# Tuning a minibinder against a Cytophagales acylphosphatase

The surface this binder covers is one helix of the target, an acylphosphatase from Cytophagales, together with the strands beside it. The helix presents leucines mixed with polar and charged side chains, while the strands offer more charges and some exposed backbone. The 91-residue minibinder meets this surface with its first helix, its third helix and a loop.

Target sequence: MNRRIKVHGKVQGIFFRKNTQQKALELGLYGWVKNEEDGTVSVEIEGELHSILAMQSWLRLGPPNSEVENIEISQGQDQGYNDFLILQ

Starting binder sequence: MNERELNRLFKKAVKELFENAGKSKKEKLKIAKKYVKEFDEGYKKDKDKVSKENVIAAIEPLLFVATGKAYEIEEKGYEEFIEKLPELDVQ

Structure prediction before any mutation:
């Protein structure tokens, strides 16, 4: 299963992408995370449904020092990712 | 209800579940059902403010936090899921 997520709030410059990568790999999820020019963070996660749901909950709460106001989630197509990358 | 209010309600729900982590799965499911009803009511009040897809995307992880079971809710089955919510149970 693949989901694309846009994260809104105070979410850049506070190790957000690194924490996201670490959590995704801990859950056995692959994909990527990227800072966007509009101040949001984009995430794509791919894996088992239970891991995706845990990751969505974690993103809504936000890692330390972040303030996640909301997330927007859409269904993606499986890409066959085998790592979780921080994109620039 | 807009996306920001949805996320605030989600955080409130998870906080209550964590405060009740020592309770049974049945008791935690009851807490989650209360919040799922609030999500549904907020969605119905103002359908242009948040999509059905994003309401489902809050409900699914909440039920997982409460029960440890992964529910998959399709948009076309949303109304039926909400209608049958009182009957939802844990083993």
């Amino acid at each position: 299963m693949n989901r694309r997520i846009k994260v809104h709030g105070k979410v850049q410059g506070i190790f957000f992408r690194k924490n996201t990568q670490q959590k995704a790999l801990e859950l056995g999820l692959y994909g990527w995370v990227k800072n966007e020019e509009d101040g949001t963070v984009s995430v794509e996660i791919e894996g088992e449904l239970h891991s995706i749901l845990a990751m969505q909950s974690w993103l809504r709460l936000g890692p330390p020092n972040s303030e996640v106001e909301n997330i927007e989630i859409s269904q993606g197509q499986d890409q066959g990712y085998n790592d979780f990358l921080i994109l620039q | 209800m807009n996306e920001r209010e949805l996320n605030r309600l989600f955080k409130k729900a998870v906080k209550e579940l964590f405060e009740n982590a020592g309770k049974s799965k049945k008791e935690k499911l009851k807490i989650a059902k209360k919040y799922v009803k609030e999500f549904d009511e907020g969605y119905k009040k103002d359908k242009d403010k948040v999509s059905k897809e994003n309401v489902i995307a809050a409900i699914e992880p909440l039920l997982f936090v409460a029960t440890g079971k992964a529910y998959e809710i399709e948009e076309k089955g949303y109304e039926e899921f909400i209608e049958k919510l009182p009957e939802l149970d844990v083993q």

All the structures and binding outcomes here are computed, and none has been measured. Each mutant makes a single change to the running best, which at first is the starting binder.

## Binder helix 3 along the target's helix and strand

Mutant F64Y gives a gain in predicted affinity. The binder's F64, on helix 3, rests against H50, L53 and A54 of the target helix, and the tyrosine stays against H50 and L53. It keeps an aromatic ring and adds a polar tip, which may suit a partly polar patch. No new hydrogen bond appears, though, so the contacts leave the gain unexplained. F64Y is carried forward.

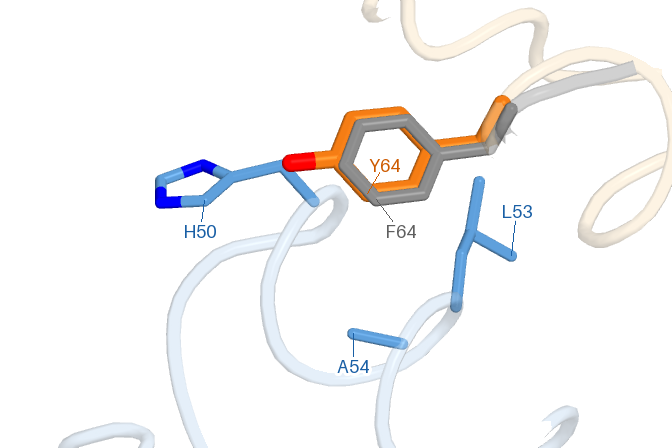
F64Y beside target H50, L53 and A54, with the old side chain in gray, the new one in orange and target residues in blue. Throughout, dashed lines are the polar contacts of just the one model drawn; only those that persist from model to model count as bonds in the text.

Built from the running best, the N54D mutant is predicted to be a much weaker binder. The binder's N54 hydrogen-bonds to the backbone of target I73, whereas aspartate only grazes target R60. Binder N7 also stops packing against R60, and binder A57 loses its backbone hydrogen bond to target Q56. A likely reason is that an amide can donate a hydrogen bond and a carboxylate cannot. N54 stays.

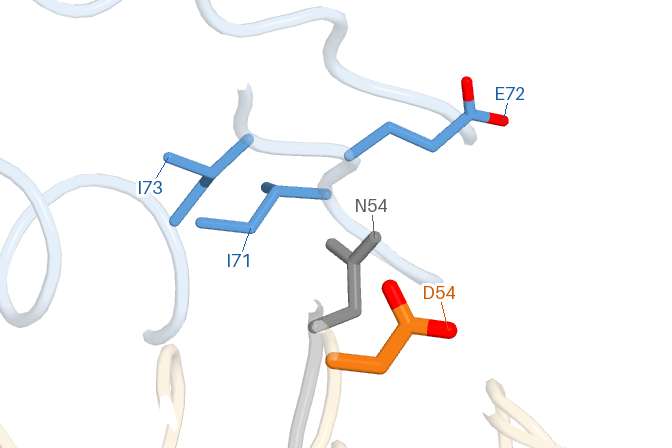
N54D, shown with target I71, E72 and I73.

If we introduce A57I, we see far looser predicted binding. The binder's A57 sits on helix 3 against target I73, close enough for its backbone to bond with target Q56. With isoleucine there, the binder cannot be placed reliably, so there are no new contacts to interpret. A bulky, branched side chain probably does not fit where the chains approach so closely, and the running best keeps alanine.

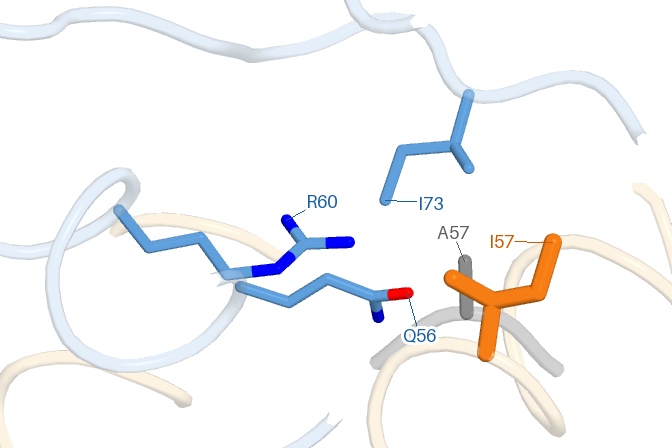
A57I, with Q56, R60 and I73 of the target.

## Around both ends and the middle of the target helix

In the presence of N7W, modelled binding appears greatly diminished. The binder's N7, on helix 1, hydrogen-bonds to the target backbone at R60, V68 and E69. It also bonds to the R60 side chain and lies against target N70. The tryptophan mutant has no dependable bound structure. Presumably a large indole cannot reproduce a network built around a compact amide that both donates and accepts. The change is dropped.

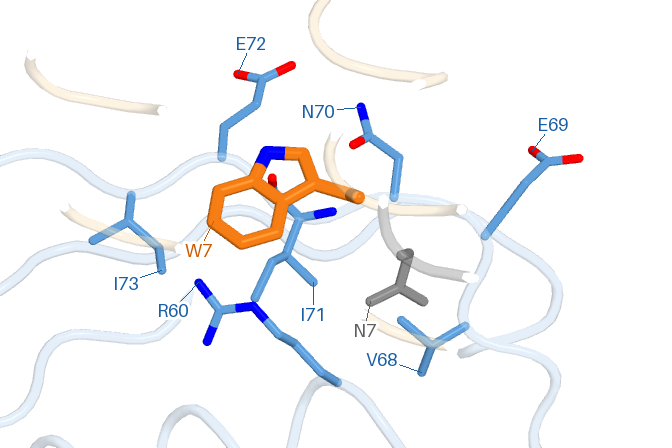
N7W among target R60 and the stretch from V68 to I73.

It would seem that Y64R leaves predicted affinity much lower. The binder's tyrosine covers target H50 and L53, but arginine reaches only H50. Both phenylalanine and tyrosine touch the leucine, which suggests that this position needs a broad hydrophobic face that a flexible, charged side chain supplies poorly. Y64 remains.

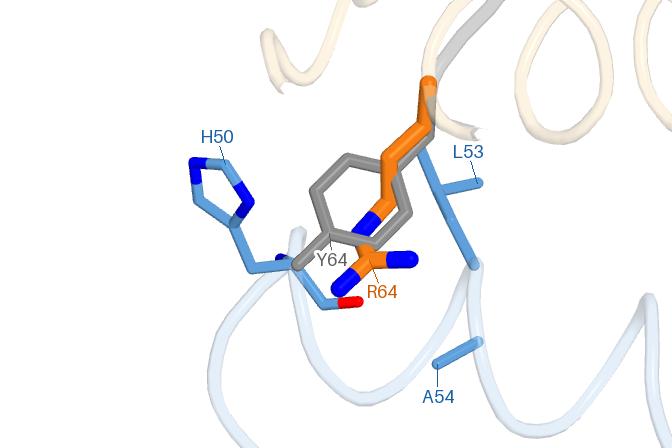
Y64R next to target H50, L53 and A54.

The predicted verdict on P61S is a large improvement. Proline at this helix 3 position simply leans on target L53. Serine hydrogen-bonds to the L53 backbone and to target Q56, although the bond from the binder's A57 backbone to Q56 is lost. The new polar contacts plausibly outweigh that loss, and removing a proline may also relieve strain in the helix. P61S joins F64Y in the running best.

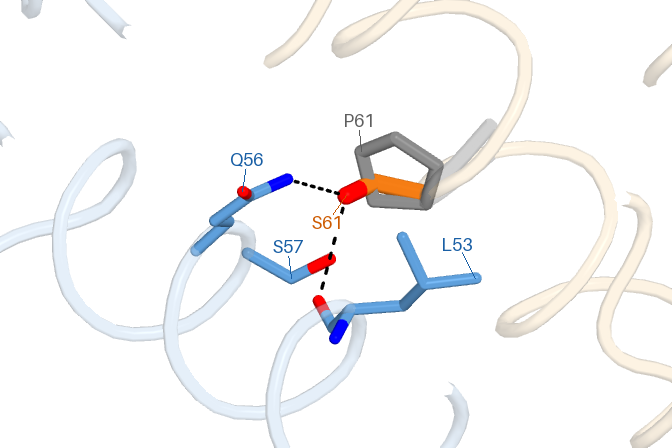
P61S, shown with target L53, Q56 and S57.

Mutant E72S comes out about level in predicted affinity. The binder's E72 lies in the loop and touches target M1 and L49, while the shorter serine only brushes L49. Elsewhere, binder N7 picks up a hydrogen bond to the backbone of target V68. Either the loop contact contributes little or the shifts offset each other. The change is not kept.

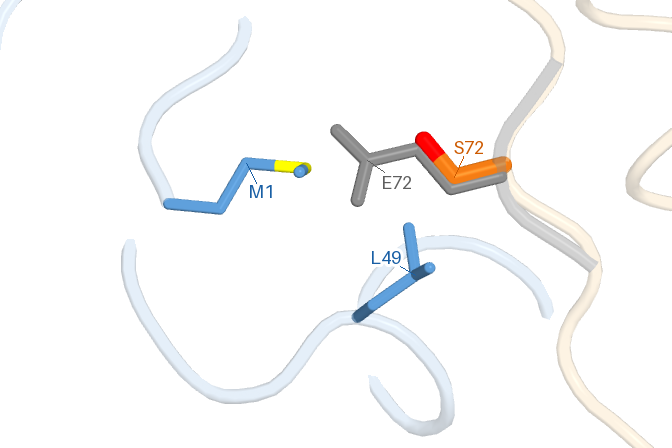
Binder change E72S near target M1 and L49.

The K11E mutant, made from the running best, is by far the weaker binder in the prediction. On helix 1, the binder's K11 lies along target L61 and hydrogen-bonds to the backbone of target V68. Glutamate yields no trustworthy placement of the binder. Lysine can donate to a backbone carbonyl, whereas a carboxylate would repel one and has a shorter hydrocarbon stem to offer the leucine, which may account for the loss. K11 stays.

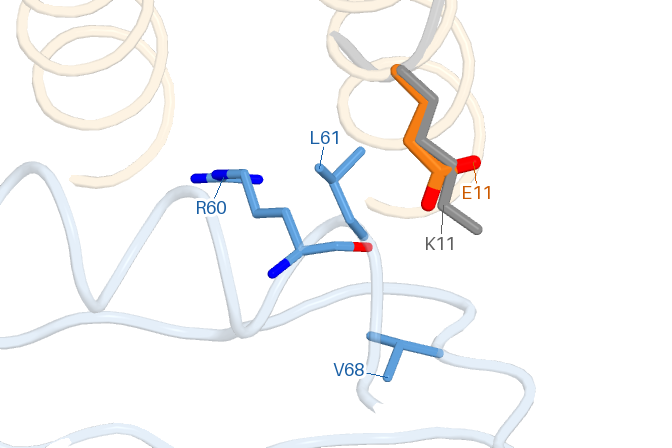
K11E laid onto the earlier design's pose, with target R60, L61 and V68.

Introduce F10Y, and what we see is tighter modelled binding. The binder's F10, also on helix 1, sits against target S57 and R60. Tyrosine preserves that packing and adds a hydrogen bond to S57. The added bond is the likely source of the gain, since it engages a polar neighbour without giving up the ring. The running best now carries F10Y, P61S and F64Y.

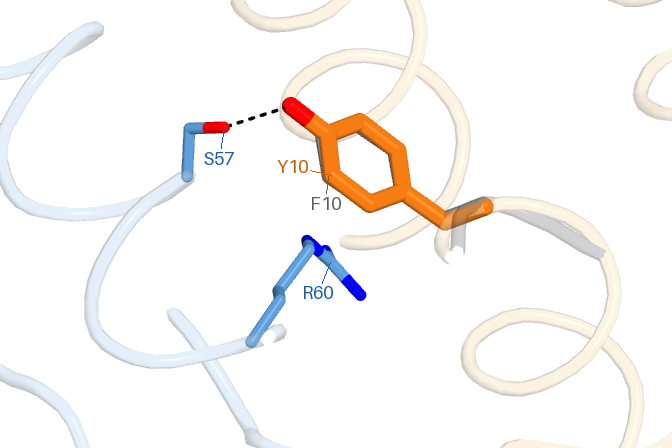
F10Y against target S57 and R60.

## The target's strands and the neighbouring helix face

With A57V present, predicted binding appears diminished. Valine still touches target I73, as the binder's alanine does, but the loop residue E72 of the binder loses contact with target M1. Taken with the larger loss for isoleucine, this suggests that branched bulk here nudges the binder out of position, and more so as the side chain grows. Alanine is retained.

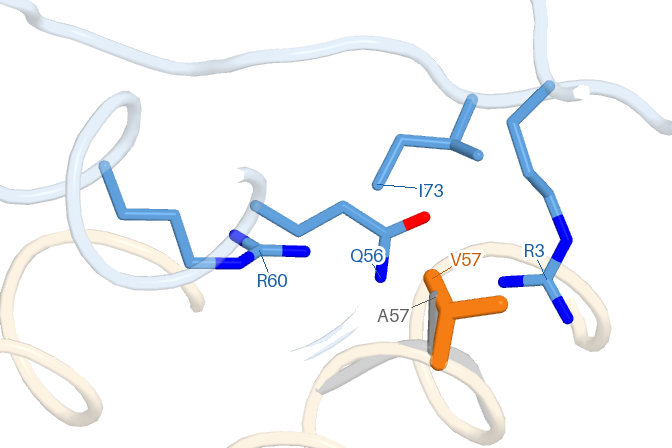
A57V, surrounded by target R3, Q56, R60 and I73.

E60N would seem to leave computed affinity lower. The binder's E60, on helix 3, forms a salt bridge with target R3 and rests on target L53. The shorter, neutral asparagine keeps only the leucine contact. Binder E53 also lets go of target S74 and Q75, and binder S61 loses its bond to target Q56. The charge pair may therefore help seat this whole stretch of helix 3. E60 stays.

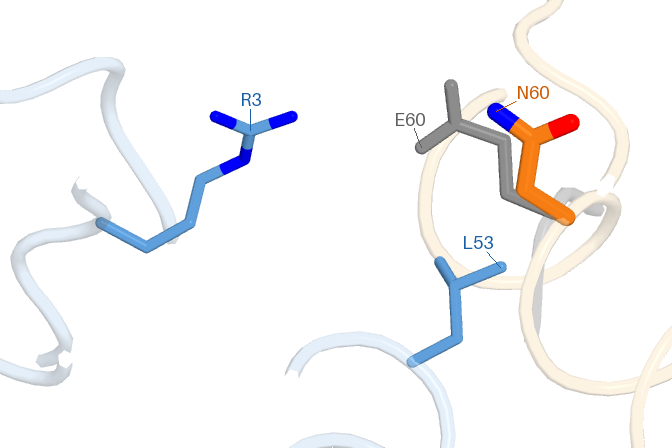
E60N beside target R3 and L53.

In short, R4K is predicted to be a neutral change. The binder's R4, near the start of helix 1, lies against target E69 and forms a salt bridge with it, and lysine does the same. Either long, positive side chain appears to serve, though this comparison cannot tell us how much the bridge itself is worth. The running best keeps arginine.

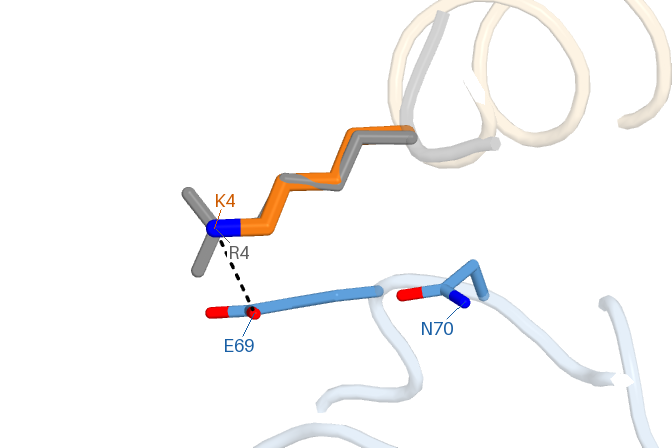
R4K, shown with target E69 and N70.

Mutant S61W shows a large loss of predicted affinity. The binder's serine tucks in close to the target helix, bonding to the L53 backbone and to Q56. With tryptophan, no convincing complex emerges. The indole probably needs far more room than this site has, and it would sacrifice the serine's hydrogen bonds as well. S61 is kept.

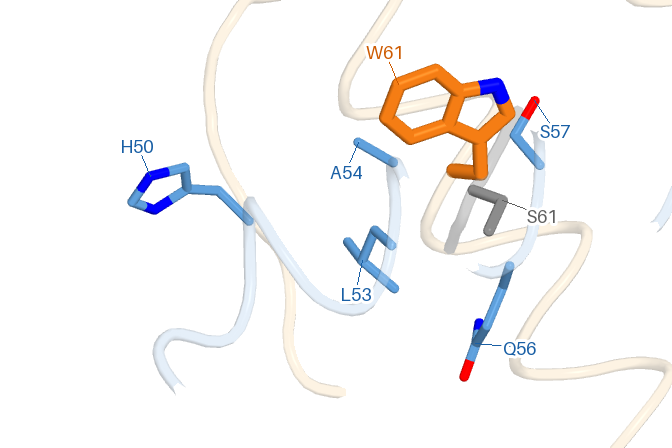
S61W with target H50, L53, A54, Q56 and S57.

Set against the running best, the Y10V mutant is expected to be a much weaker binder. Valine still touches target R60 but loses both the packing and the hydrogen bond at target S57. Other helix 1 contacts go too: binder R4 no longer packs against target E69, binder N7 loses its bond to the backbone of target R60, and binder V14 leaves target L61. An aromatic ring here seems to support the placement of the whole helix. Y10 remains.

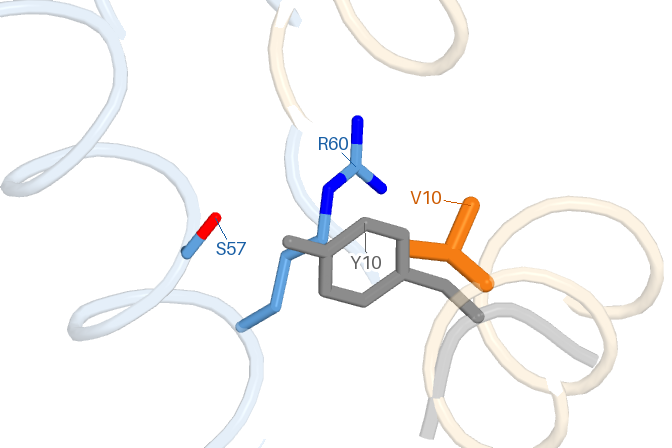
Y10V next to target S57 and R60.

If we make E53D, predicted binding holds about steady. The binder's E53, on helix 3, touches target S74 and hydrogen-bonds to the backbone of target Q75. Aspartate, one methylene shorter, gives up these contacts and only skims target I73. They apparently add little, perhaps because water competes well for groups at the edge of an interface. The change is not adopted.

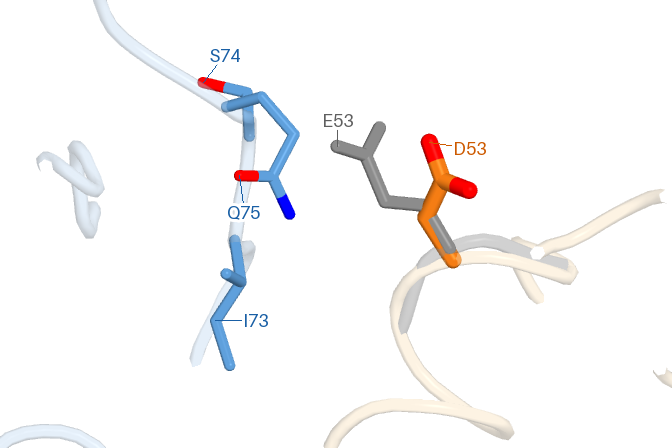
E53D alongside target I73, S74 and Q75.

In the presence of A57S, modelled binding appears essentially unaffected. The binder's new serine keeps the alanine's contact with target I73 and adds a hydrogen bond to target R60. Its tolerance fits the idea that this position needs a small side chain. The extra bond brings no clear benefit, possibly because it only repays the cost of stripping water from the hydroxyl. A57 stays.

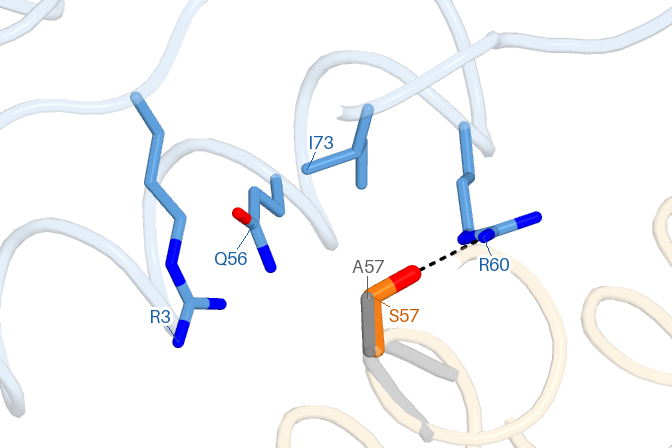
A57S among target R3, Q56, R60 and I73.

It seems that E53R leaves predicted affinity about where it was. Arginine gives up the binder glutamate's contacts with target S74 and Q75, and puts a positive charge near target R3. Like charges should repel, yet no clear penalty appears. A flexible, solvated side chain might soften the repulsion, but the contacts do not settle this. The running best is unchanged.

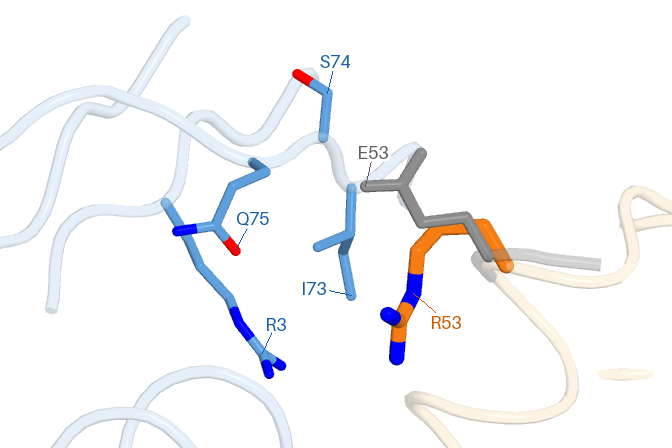
E53R with target R3, I73, S74 and Q75.

The summary for E53V is a neutral change in predicted binding. Valine makes only glancing contact with target I73 in place of the glutamate's contacts with target S74 and Q75, and binder A57 no longer rests on I73. With acidic, basic and hydrophobic replacements all faring alike, binder position 53 looks permissive. E53 is left in place.

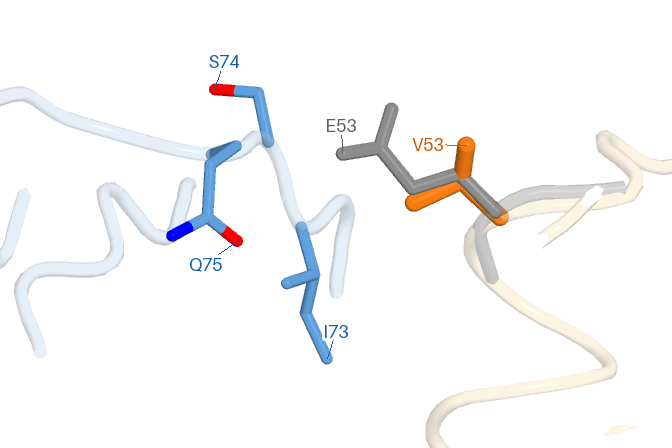
E53V beside target I73, S74 and Q75.

Mutant S61Y brings a steep drop in predicted affinity. Where the binder's serine bonds to target Q56 and the backbone of target L53, tyrosine leaves the bound arrangement uncertain. It has a hydroxyl too, but carries it at the far end of a large ring. As with tryptophan, crowding against the target helix is the likely problem, and serine stays.

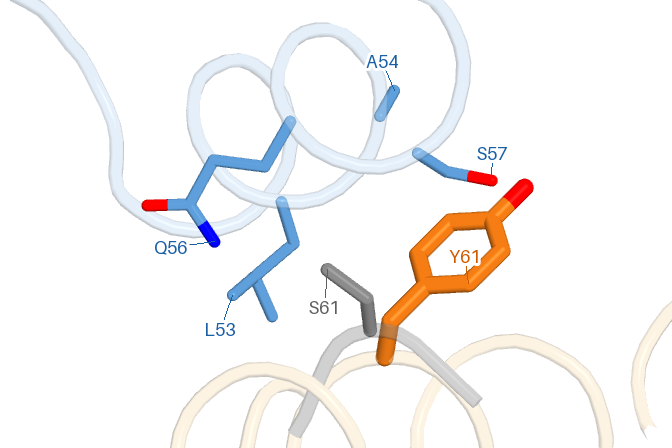
S61Y, shown with target L53, A54, Q56 and S57.

## The interface as a whole

The best design overall carries F10Y, P61S and F64Y. It is predicted to bind far better than the starting binder, and its interface is modelled with confidence.

Final binder sequence: MNERELNRLYKKAVKELFENAGKSKKEKLKIAKKYVKEFDEGYKKDKDKVSKENVIAAIESLLYVATGKAYEIEEKGYEEFIEKLPELDVQ

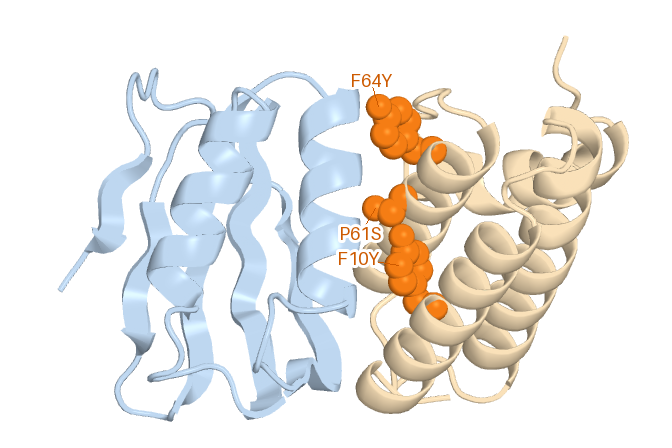
The whole final complex, with the target in pale blue, the binder in pale orange and the side chains changed by F10Y, P61S and F64Y as orange spheres.

The predictions favor aromatic rings at binder positions 10 and 64, lying over the target helix. Tyrosine does best of the residues tried at each, bonding to target S57 from position 10 and covering target H50, L53 and A54 from position 64 in the final model. Between those rings, small binder side chains are preferred: serine at 61, where it reaches target Q56 and the L53 backbone, and alanine or serine at 57.

On the polar side, the predictions favor keeping binder N7, K11 and N54, which all hydrogen-bond to the target backbone, and binder E60, which pairs with target R3. There is more freedom at the edges, where binder position 53 accepts varied chemistry, 72 accepts serine and 4 accepts lysine. The binder changes to avoid, going by these models, are large rings at 7 or 61, branched bulk at 57, negative charge at 11 or 54, loss of the acid at 60, and loss of the ring at 10 or 64.